Antibody variants against the Arf-GAP domain of AGD2

The target is the Arf-GAP domain of the Arabidopsis thaliana ADP-ribosylation factor GTPase-activating protein AGD2: DDVLTILREIPGNNTCAECNAPDPDWASLNLGVLMCIECSGVHRNLGVHISKVRSLTLDVKVWEPTILDLFRNLGNGYCNSVWEELLHHLDDDSEKGSTDTLASVSKPSSEDWFTLKEKYINGKYLEKALVVKDEREA

The starting antibody Fv, numbered sequentially along each chain, is: VH: QVQLVQSGAEVKKPGASVKVSCKASGYSFTGLFLHWVRQAPGQGLEWMGYINLKSGETKYNEKFRGKATMTSDTSASTAYMELSSLRSDDTAVYYCARTEGFYFDIDYWGQGTTVTVSS VL: DIVMTQSPSTLSASVGDRVTITCKASQDIDYLLAWYQQKPGKAPKLLISDADILQSGVPSRFSGSGSGTEFTLTISSLQPDDFATYFCQQGTLYGPTFGQGTKLEIK

This is the structural model for those sequences.
Amino acid sequence: DDVLTILREIPGNNTCAECNAPDPDWASLNLGVLMCIECSGVHRNLGVHISKVRSLTLDVKVWEPTILDLFRNLGNGYCNSVWEELLHHLDDDSEKGSTDTLASVSKPSSEDWFTLKEKYINGKYLEKALVVKDEREA
Amino acid sequence: QVQLVQSGAEVKKPGASVKVSCKASGYSFTGLFLHWVRQAPGQGLEWMGYINLKSGETKYNEKFRGKATMTSDTSASTAYMELSSLRSDDTAVYYCARTEGFYFDIDYWGQGTTVTVSS
Amino acid sequence: DIVMTQSPSTLSASVGDRVTITCKASQDIDYLLAWYQQKPGKAPKLLISDADILQSGVPSRFSGSGSGTEFTLTISSLQPDDFATYFCQQGTLYGPTFGQGTKLEIK
């Protein structure tokens, strides 16, 4: 019944979705990801239509069974497979493409400056810079 | 409990500089940002900037860029703000402050340091 | 710069009254609004974060509401300890700005 225990067992949720800081205790209710306090601050500024940020420890009333069921189907692993798909191509030793977008975008670490985390998160969710787009929609 | 204790009141002449200190104590530092906020006599509150105590990263309100310099000494658990080229309109109470939760939800405040600039 | 405008500037009320203070932002700040109480000679005290989240130790007679550009602080039954100045603050990453304050005085 502990919300933290339930959520942290979901694949990818043991680290922040944005910077891999350990043991994230903030969540985006509509994105379905967990994040550290610094990255949650940037998410908070994206606006509720993109990311509605709540604490796993301070906002206990928000964690109803339907919200928990949503997270069981999402989580950092799944969500980042979509939001960061282009990064996974780089991990697959596929650097033959253009260097314009992929070379300029690097996922921050927990020790990086807040301004780097801000730039990454804005690029990821406002500009959708790391999402692979359906070619039929172009 | 987090406590922020600031240095004592200062009286300065125009053109001088002043360095205000803010010593932190307590074990529960959930916020990583230390803010400086001023309040001129009878006026509202004005954010001056922050320093990230973990990384040393600073951000200044543009109004105070070049006027204020924020630094920290982690071994002494102390943050500093230096004001240069003081003018009479720099007379104010200067607060250091920290967040526990979100970035700008300021829930720990020092007692304030009064800086008076007069000829 | 996001300008925060409070009304009224001064409010006179009696113990037991219900009082309402409003805060308007010059642009959409979503839910990123905090309310502070300040007594003479003291630092501000955070009452409400994220427009409507009551801080630990703050009496339940305080409540906040609003989103976007218009926000409200309500005290449902005024107590003697509530006579103070109240400030709103927007918390966007462009840097916080504060309202000019509302002084709540005993009638």

All structures and changes in binding described here come from computation, not experiment.

The first trial makes heavy Gly101Val, where the glycine grazes target Trp26 and Ile37. The variant ranks lower than the starting design, which remains the reference, the best design so far. It cannot be placed reliably on the target; valine may fit poorly in the loop as it stands.

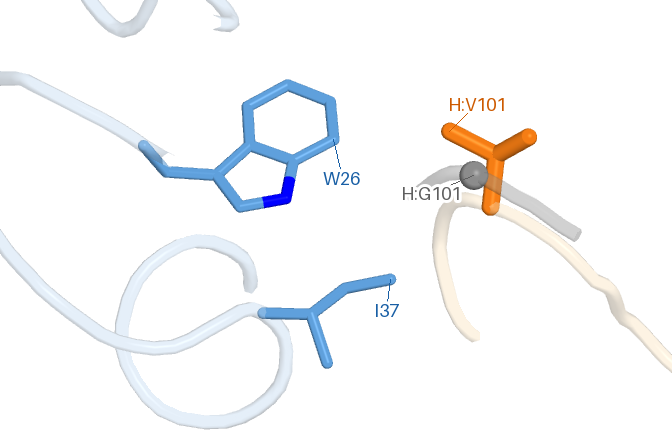
Heavy Gly101Val near target Trp26 and Ile37, with the old side chain gray, the new one orange and target residues blue. The close-ups each come from a single predicted structure, whose polar contacts are dashed; the text goes by what most predictions agree on, which may be fewer bonds.

The second trial combines light Leu32Glu and Asp50Tyr. The leucine rests against target Arg44 and Asn45, and the aspartate forms a salt bridge with that arginine. The pair is predicted to be harmful and is dropped. No dependable pose emerges, and lost packing, a lost charge pair or both could be responsible.

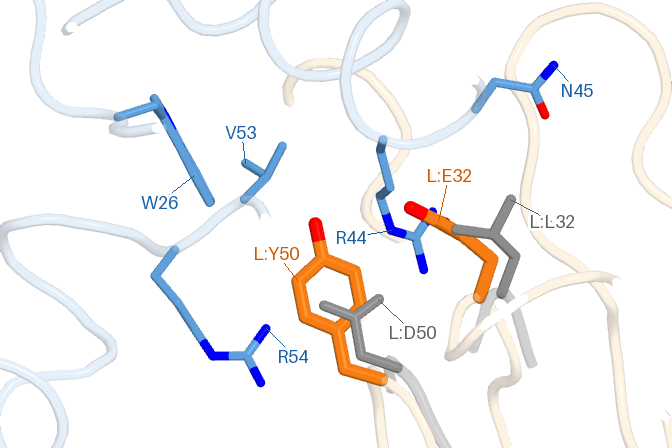
Light Leu32Glu and Asp50Tyr overlaid on the reference pose, near target Arg44 and Asn45.

Heavy Gly101Glu and Phe102Tyr come next. The glycine skims target Trp26 and Ile37, while the phenylalanine lies against Trp26, Arg44 and Val53. This variant underperforms in silico, so the reference stands. Without a credible model of the complex, neither mutation can be singled out.

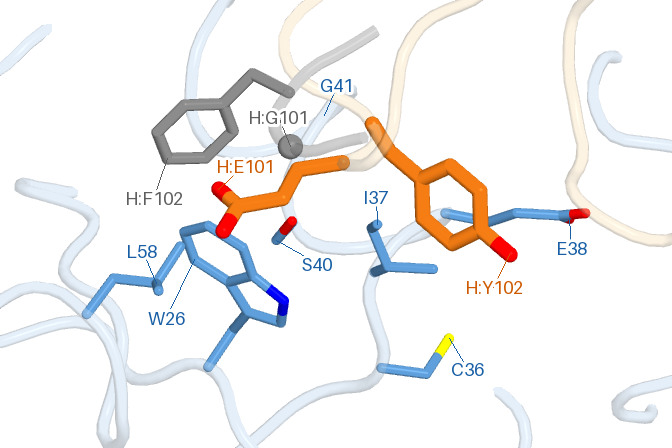
Heavy Gly101Glu and Phe102Tyr overlaid on the reference pose, near target Trp26, Ile37, Glu38 and Leu58.

Heavy Ser55Asn replaces a serine that has no consistent contact with the target. The result is a better predicted binder and becomes the reference. The asparagine just reaches target Glu111, Asp112 and Trp113, suggesting that a slightly longer polar side chain suits this loop.

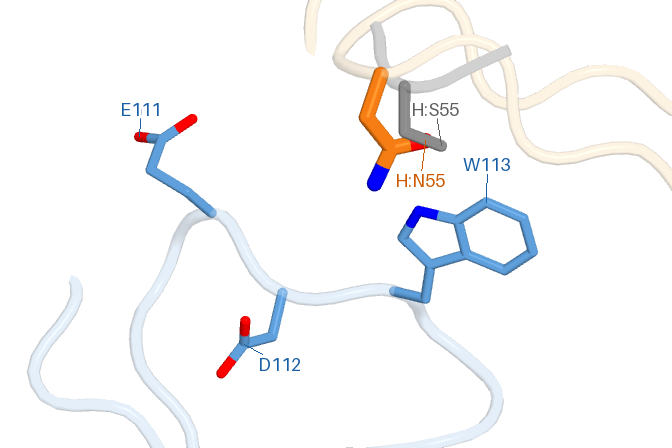
Heavy Ser55Asn beside target Glu111, Asp112 and Trp113.

Heavy Asp105Glu lengthens a side chain that forms a salt bridge with target Arg44. The mutation is predicted to be harmless, but brings no gain and is not kept. Glutamate makes the same bridge, so either length of acid appears to serve.

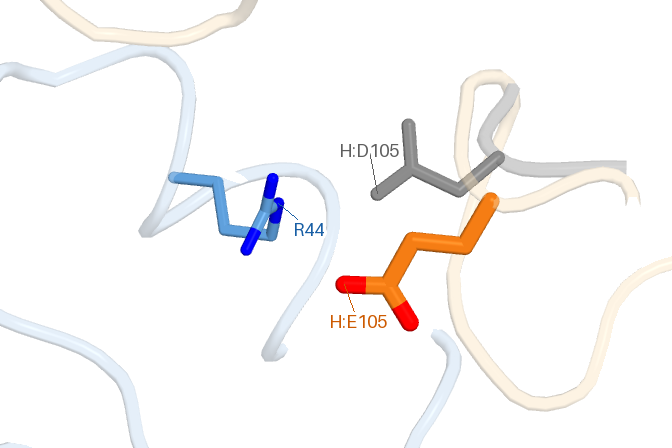
Heavy Asp105Glu beside target Arg44.

The sixth trial pairs heavy Glu100Asp with Phe102Asn. The glutamate brushes target Trp26 and Ile37, and the phenylalanine contacts Trp26, Arg44 and Val53. The variant ranks about level with the reference, which is retained. The aspartate grazes only target Ile37 and the asparagine still lies against Arg44, so an aromatic ring seems dispensable in this combination.

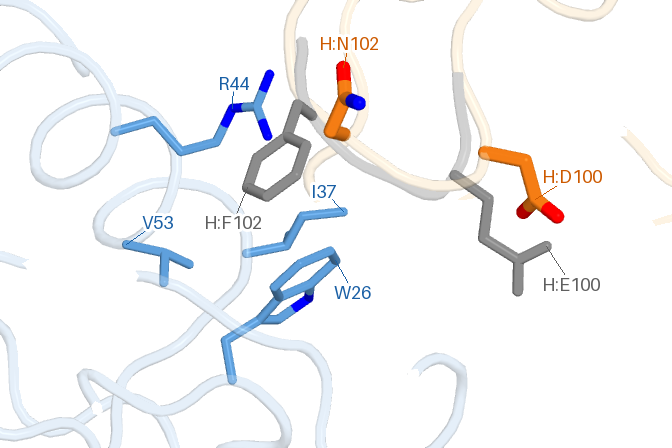
Heavy Glu100Asp and Phe102Asn with target Trp26, Ile37, Arg44 and Val53.

Light Leu32Ile and Leu93Arg alter two leucines, the first touching target Arg44 and Asn45, the second Asn45, Phe114 and Glu118. Predicted binding hardly changes, and neither is adopted. Isoleucine preserves its contacts, while arginine loses the packing but keeps a backbone hydrogen bond to target Asn45. That bond may matter more than the side chain.

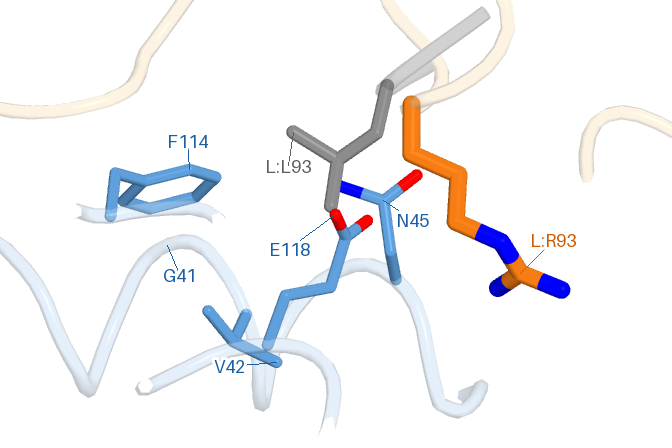
Light Leu93Arg among target Val42, Asn45, Phe114 and Glu118.

The eighth trial makes heavy Asn52Lys and Glu57Ile. The asparagine lightly touches target Glu38. The glutamate lies against target Trp113 and Phe114 and hydrogen bonds to the backbone of Phe114 and Thr115 and to the Thr115 side chain. The variant ranks far lower and is discarded. It has no reliable pose, but isoleucine cannot make those hydrogen bonds, a likely cost to which the lysine may add.

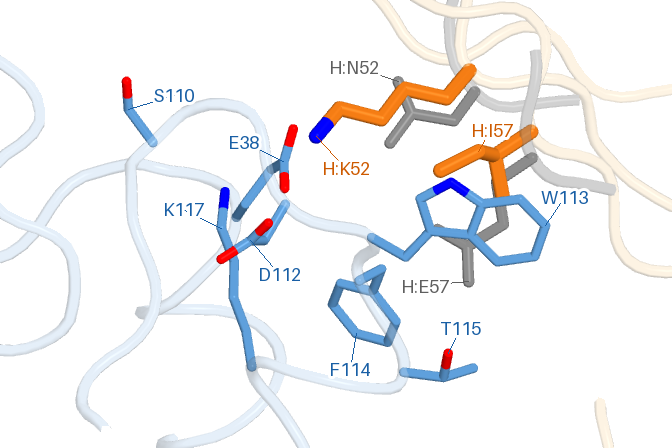
Heavy Asn52Lys and Glu57Ile overlaid on the reference pose, near target Glu38, Trp113, Phe114 and Thr115.

Heavy Gly31Lys puts a positive charge where glycine skims target Glu38. The effect is neutral in silico, leaving the reference in place. The lysine finds no lasting partner on the target and probably faces solvent.

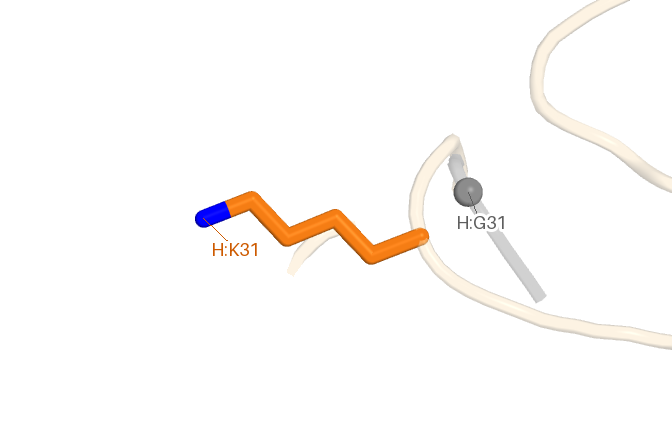
Heavy Gly31Lys, with no target residue near enough to draw.

Heavy Asn55Asp and Phe102Leu change the asparagine bordering target Glu111, Asp112 and Trp113 and the ring against Trp26, Arg44 and Val53. Together they give a poorer predicted binder, which is set aside. The aspartate meets target Trp113 and the leucine moves to Phe114. Heavy Glu57 loses its packing against target Phe114, as does light Leu93 against Phe114 and Glu118. The antibody seems to shift, perhaps through charge repulsion at the acidic loop or lost contact with target Arg44.

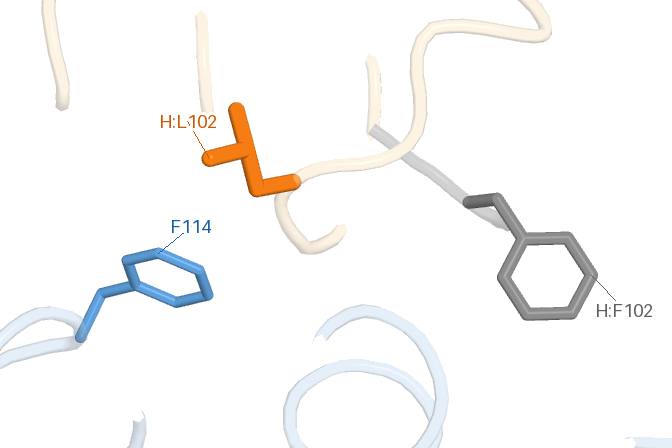
Heavy Phe102Leu beside target Phe114, with the reference overlaid on the variant's pose.

The eleventh trial joins heavy Phe102Tyr to Ile106Leu. The phenylalanine touches target Trp26, Arg44 and Val53, whereas the isoleucine has no regular target contact. This variant outperforms the reference in silico and replaces it. The tyrosine stays against target Trp26 and Arg44 and adds a hydrogen bond to Asp59. Its hydroxyl is a plausible cause, although the leucine, still off the interface, could help shape the loop.

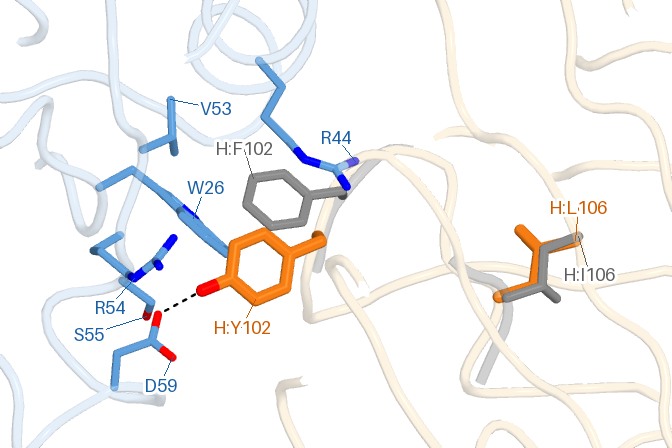
Heavy Phe102Tyr and Ile106Leu with target Trp26, Arg44, Val53 and Asp59.

Heavy Phe33Tyr is tried with light Thr92Ser. The phenylalanine sits against target Glu38 and Phe114, and the threonine grazes Asn45. The pair ranks lower and is not carried forward. The serine changes little, while the tyrosine hydrogen bonds to target Glu38 but leaves Phe114. Heavy Asn52 and Lys54 lose their bonds to target Glu38, and the lysine also releases the Ser110 backbone. The new hydroxyl may therefore displace more useful partners.

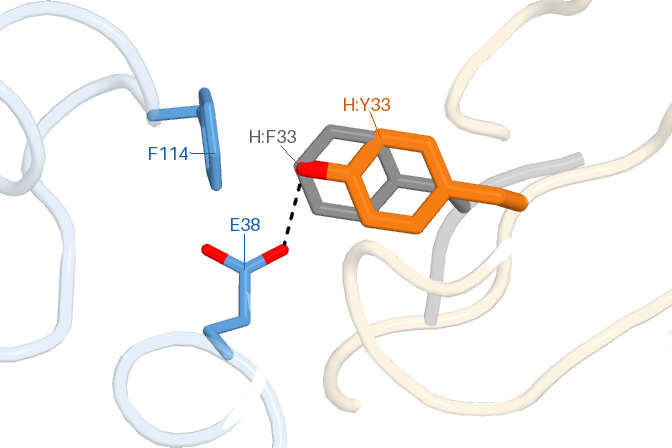
Heavy Phe33Tyr beside target Glu38 and Phe114.

Heavy Phe33Trp and Tyr103Ile follow, replacing one ring that touches target Glu38 and Phe114 and another that touches Gly41 and Phe114. The combination is predicted to be helpful and becomes the reference. Tryptophan keeps both contacts, and isoleucine keeps target Phe114. Heavy Tyr102 trades target Trp26 and Asp59 for Gly41 and a hydrogen bond to Asn45, while heavy Asn52 loses its bond to Glu38. One larger and one smaller side chain may fit better around target Phe114, though their contributions cannot be separated.

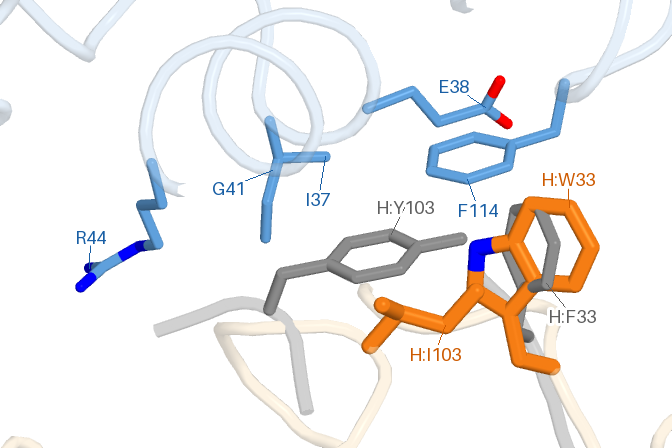
Heavy Phe33Trp and Tyr103Ile with target Ile37, Glu38, Gly41 and Phe114.

Heavy Tyr102Gly removes the side chain now lying on target Gly41 and Arg44 and bonded to Asn45. It yields a poorer predicted binder, so the tyrosine stays. Glycine scarcely reaches target Trp26 and Arg44. Light Tyr31 gains a hydrogen bond to the target Val53 backbone, but light Leu32 and Leu93 lose target Asn45 and Glu118, respectively. Reduced packing and a looser loop probably outweigh the gain.

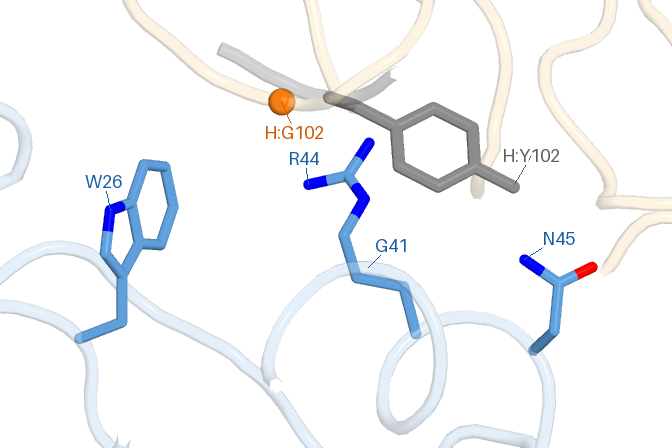
Heavy Tyr102Gly with target Trp26, Gly41, Arg44 and Asn45.

Light Asp30Arg reverses the charge of a residue hydrogen bonded to the backbone of target Val48. The variant underperforms by a wide margin in silico and is rejected. No convincing complex is modelled, but arginine presumably cannot replace aspartate as a small hydrogen bond acceptor.

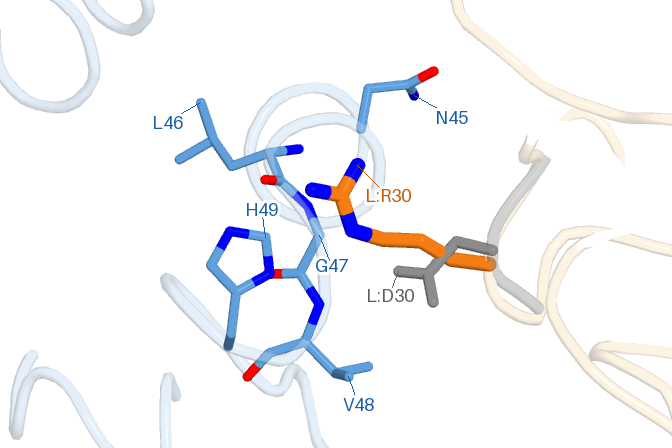
Light Asp30Arg overlaid on the reference pose, near target Gly47, Val48 and His49.

Heavy Gly101Ile replaces a glycine that now only brushes target Ile37. The variant ranks higher and is taken as the reference. Isoleucine packs against target Leu58, and its backbone hydrogen bonds to Trp26. Heavy Trp33 and Asn52 gain hydrogen bonds to target Glu38 and heavy Lys54 meets Glu111, although heavy Tyr102 loses target Gly41 and Asn45, and light Leu32 loses Asn45. The contrast with valine in the first trial may reflect isoleucine's longer reach or the altered neighbouring residues.

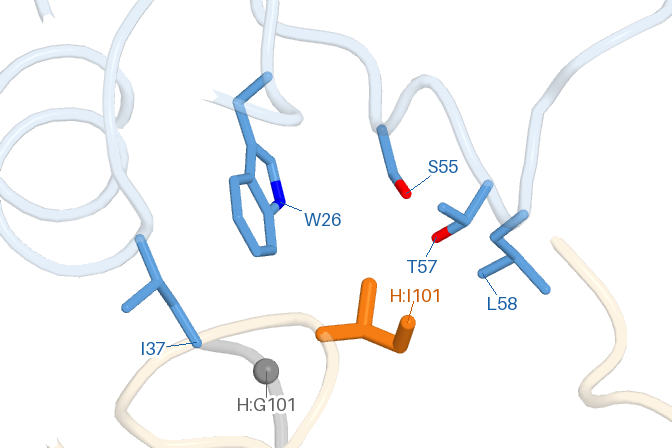
Heavy Gly101Ile with target Trp26, Ile37 and Leu58.

Heavy Glu57Val changes the glutamate that rests on target Trp113 and Phe114 and hydrogen bonds to the backbone of Phe114 and Thr115. The mutation is predicted to be very harmful, and the reference holds. There is no trustworthy pose to inspect, but valine, like isoleucine earlier, lacks the carboxylate for those bonds, which likely explains the drop.

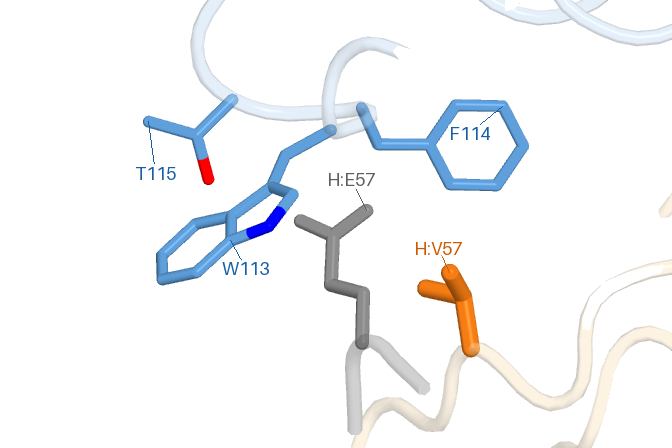
Heavy Glu57Val beside target Trp113, Phe114 and Thr115.

The best design overall ranks far higher than the start and carries heavy Phe33Trp, Ser55Asn, Gly101Ile, Phe102Tyr, Tyr103Ile and Ile106Leu: VH: QVQLVQSGAEVKKPGASVKVSCKASGYSFTGLWLHWVRQAPGQGLEWMGYINLKNGETKYNEKFRGKATMTSDTSASTAYMELSSLRSDDTAVYYCARTEIYIFDLDYWGQGTTVTVSS VL: DIVMTQSPSTLSASVGDRVTITCKASQDIDYLLAWYQQKPGKAPKLLISDADILQSGVPSRFSGSGSGTEFTLTISSLQPDDFATYFCQQGTLYGPTFGQGTKLEIK

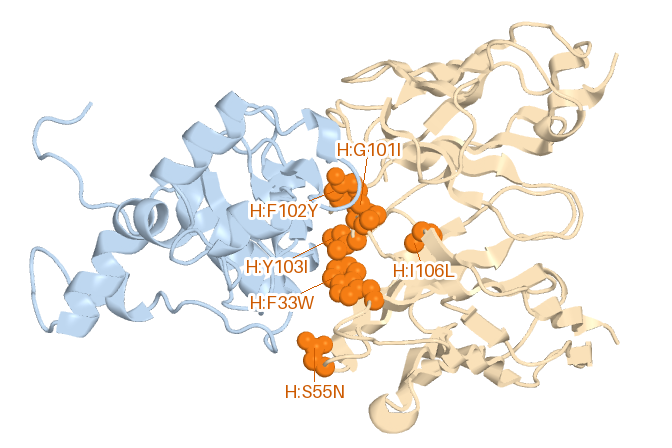
The final complex, with the target pale blue, the antibody pale orange and side chains that differ from the start as orange spheres.

In this interface, modelled with moderate confidence, the predictions favor acidic side chains that hydrogen bond to the target backbone: heavy Glu57 at Phe114 and Thr115, and light Asp30 at Val48. They also favor surrounding the target's charges. Target Glu38 is held by heavy Trp33, Asn52 and Lys54, while target Arg44 pairs with light Asp50 and is flanked by light Leu32 and heavy Tyr102. Neutral, polar heavy Asn55 bonds to the backbone of target Glu111 and Asp112.

Hydrophobic side chains are favored around target Phe114, supplied by heavy Trp33, heavy Ile103 and the more tolerant light position 93. Target Leu58 suits heavy Ile101, at least within the final loop.

The predictions argue most strongly against an aliphatic residue at heavy 57 or arginine at light 30. They also disfavor glycine at heavy 102 and, in the starting loop, valine at heavy 101. Less certainly, since the mutations come in pairs, they caution against removing the acid at light 50 or adding a hydroxyl at heavy 33.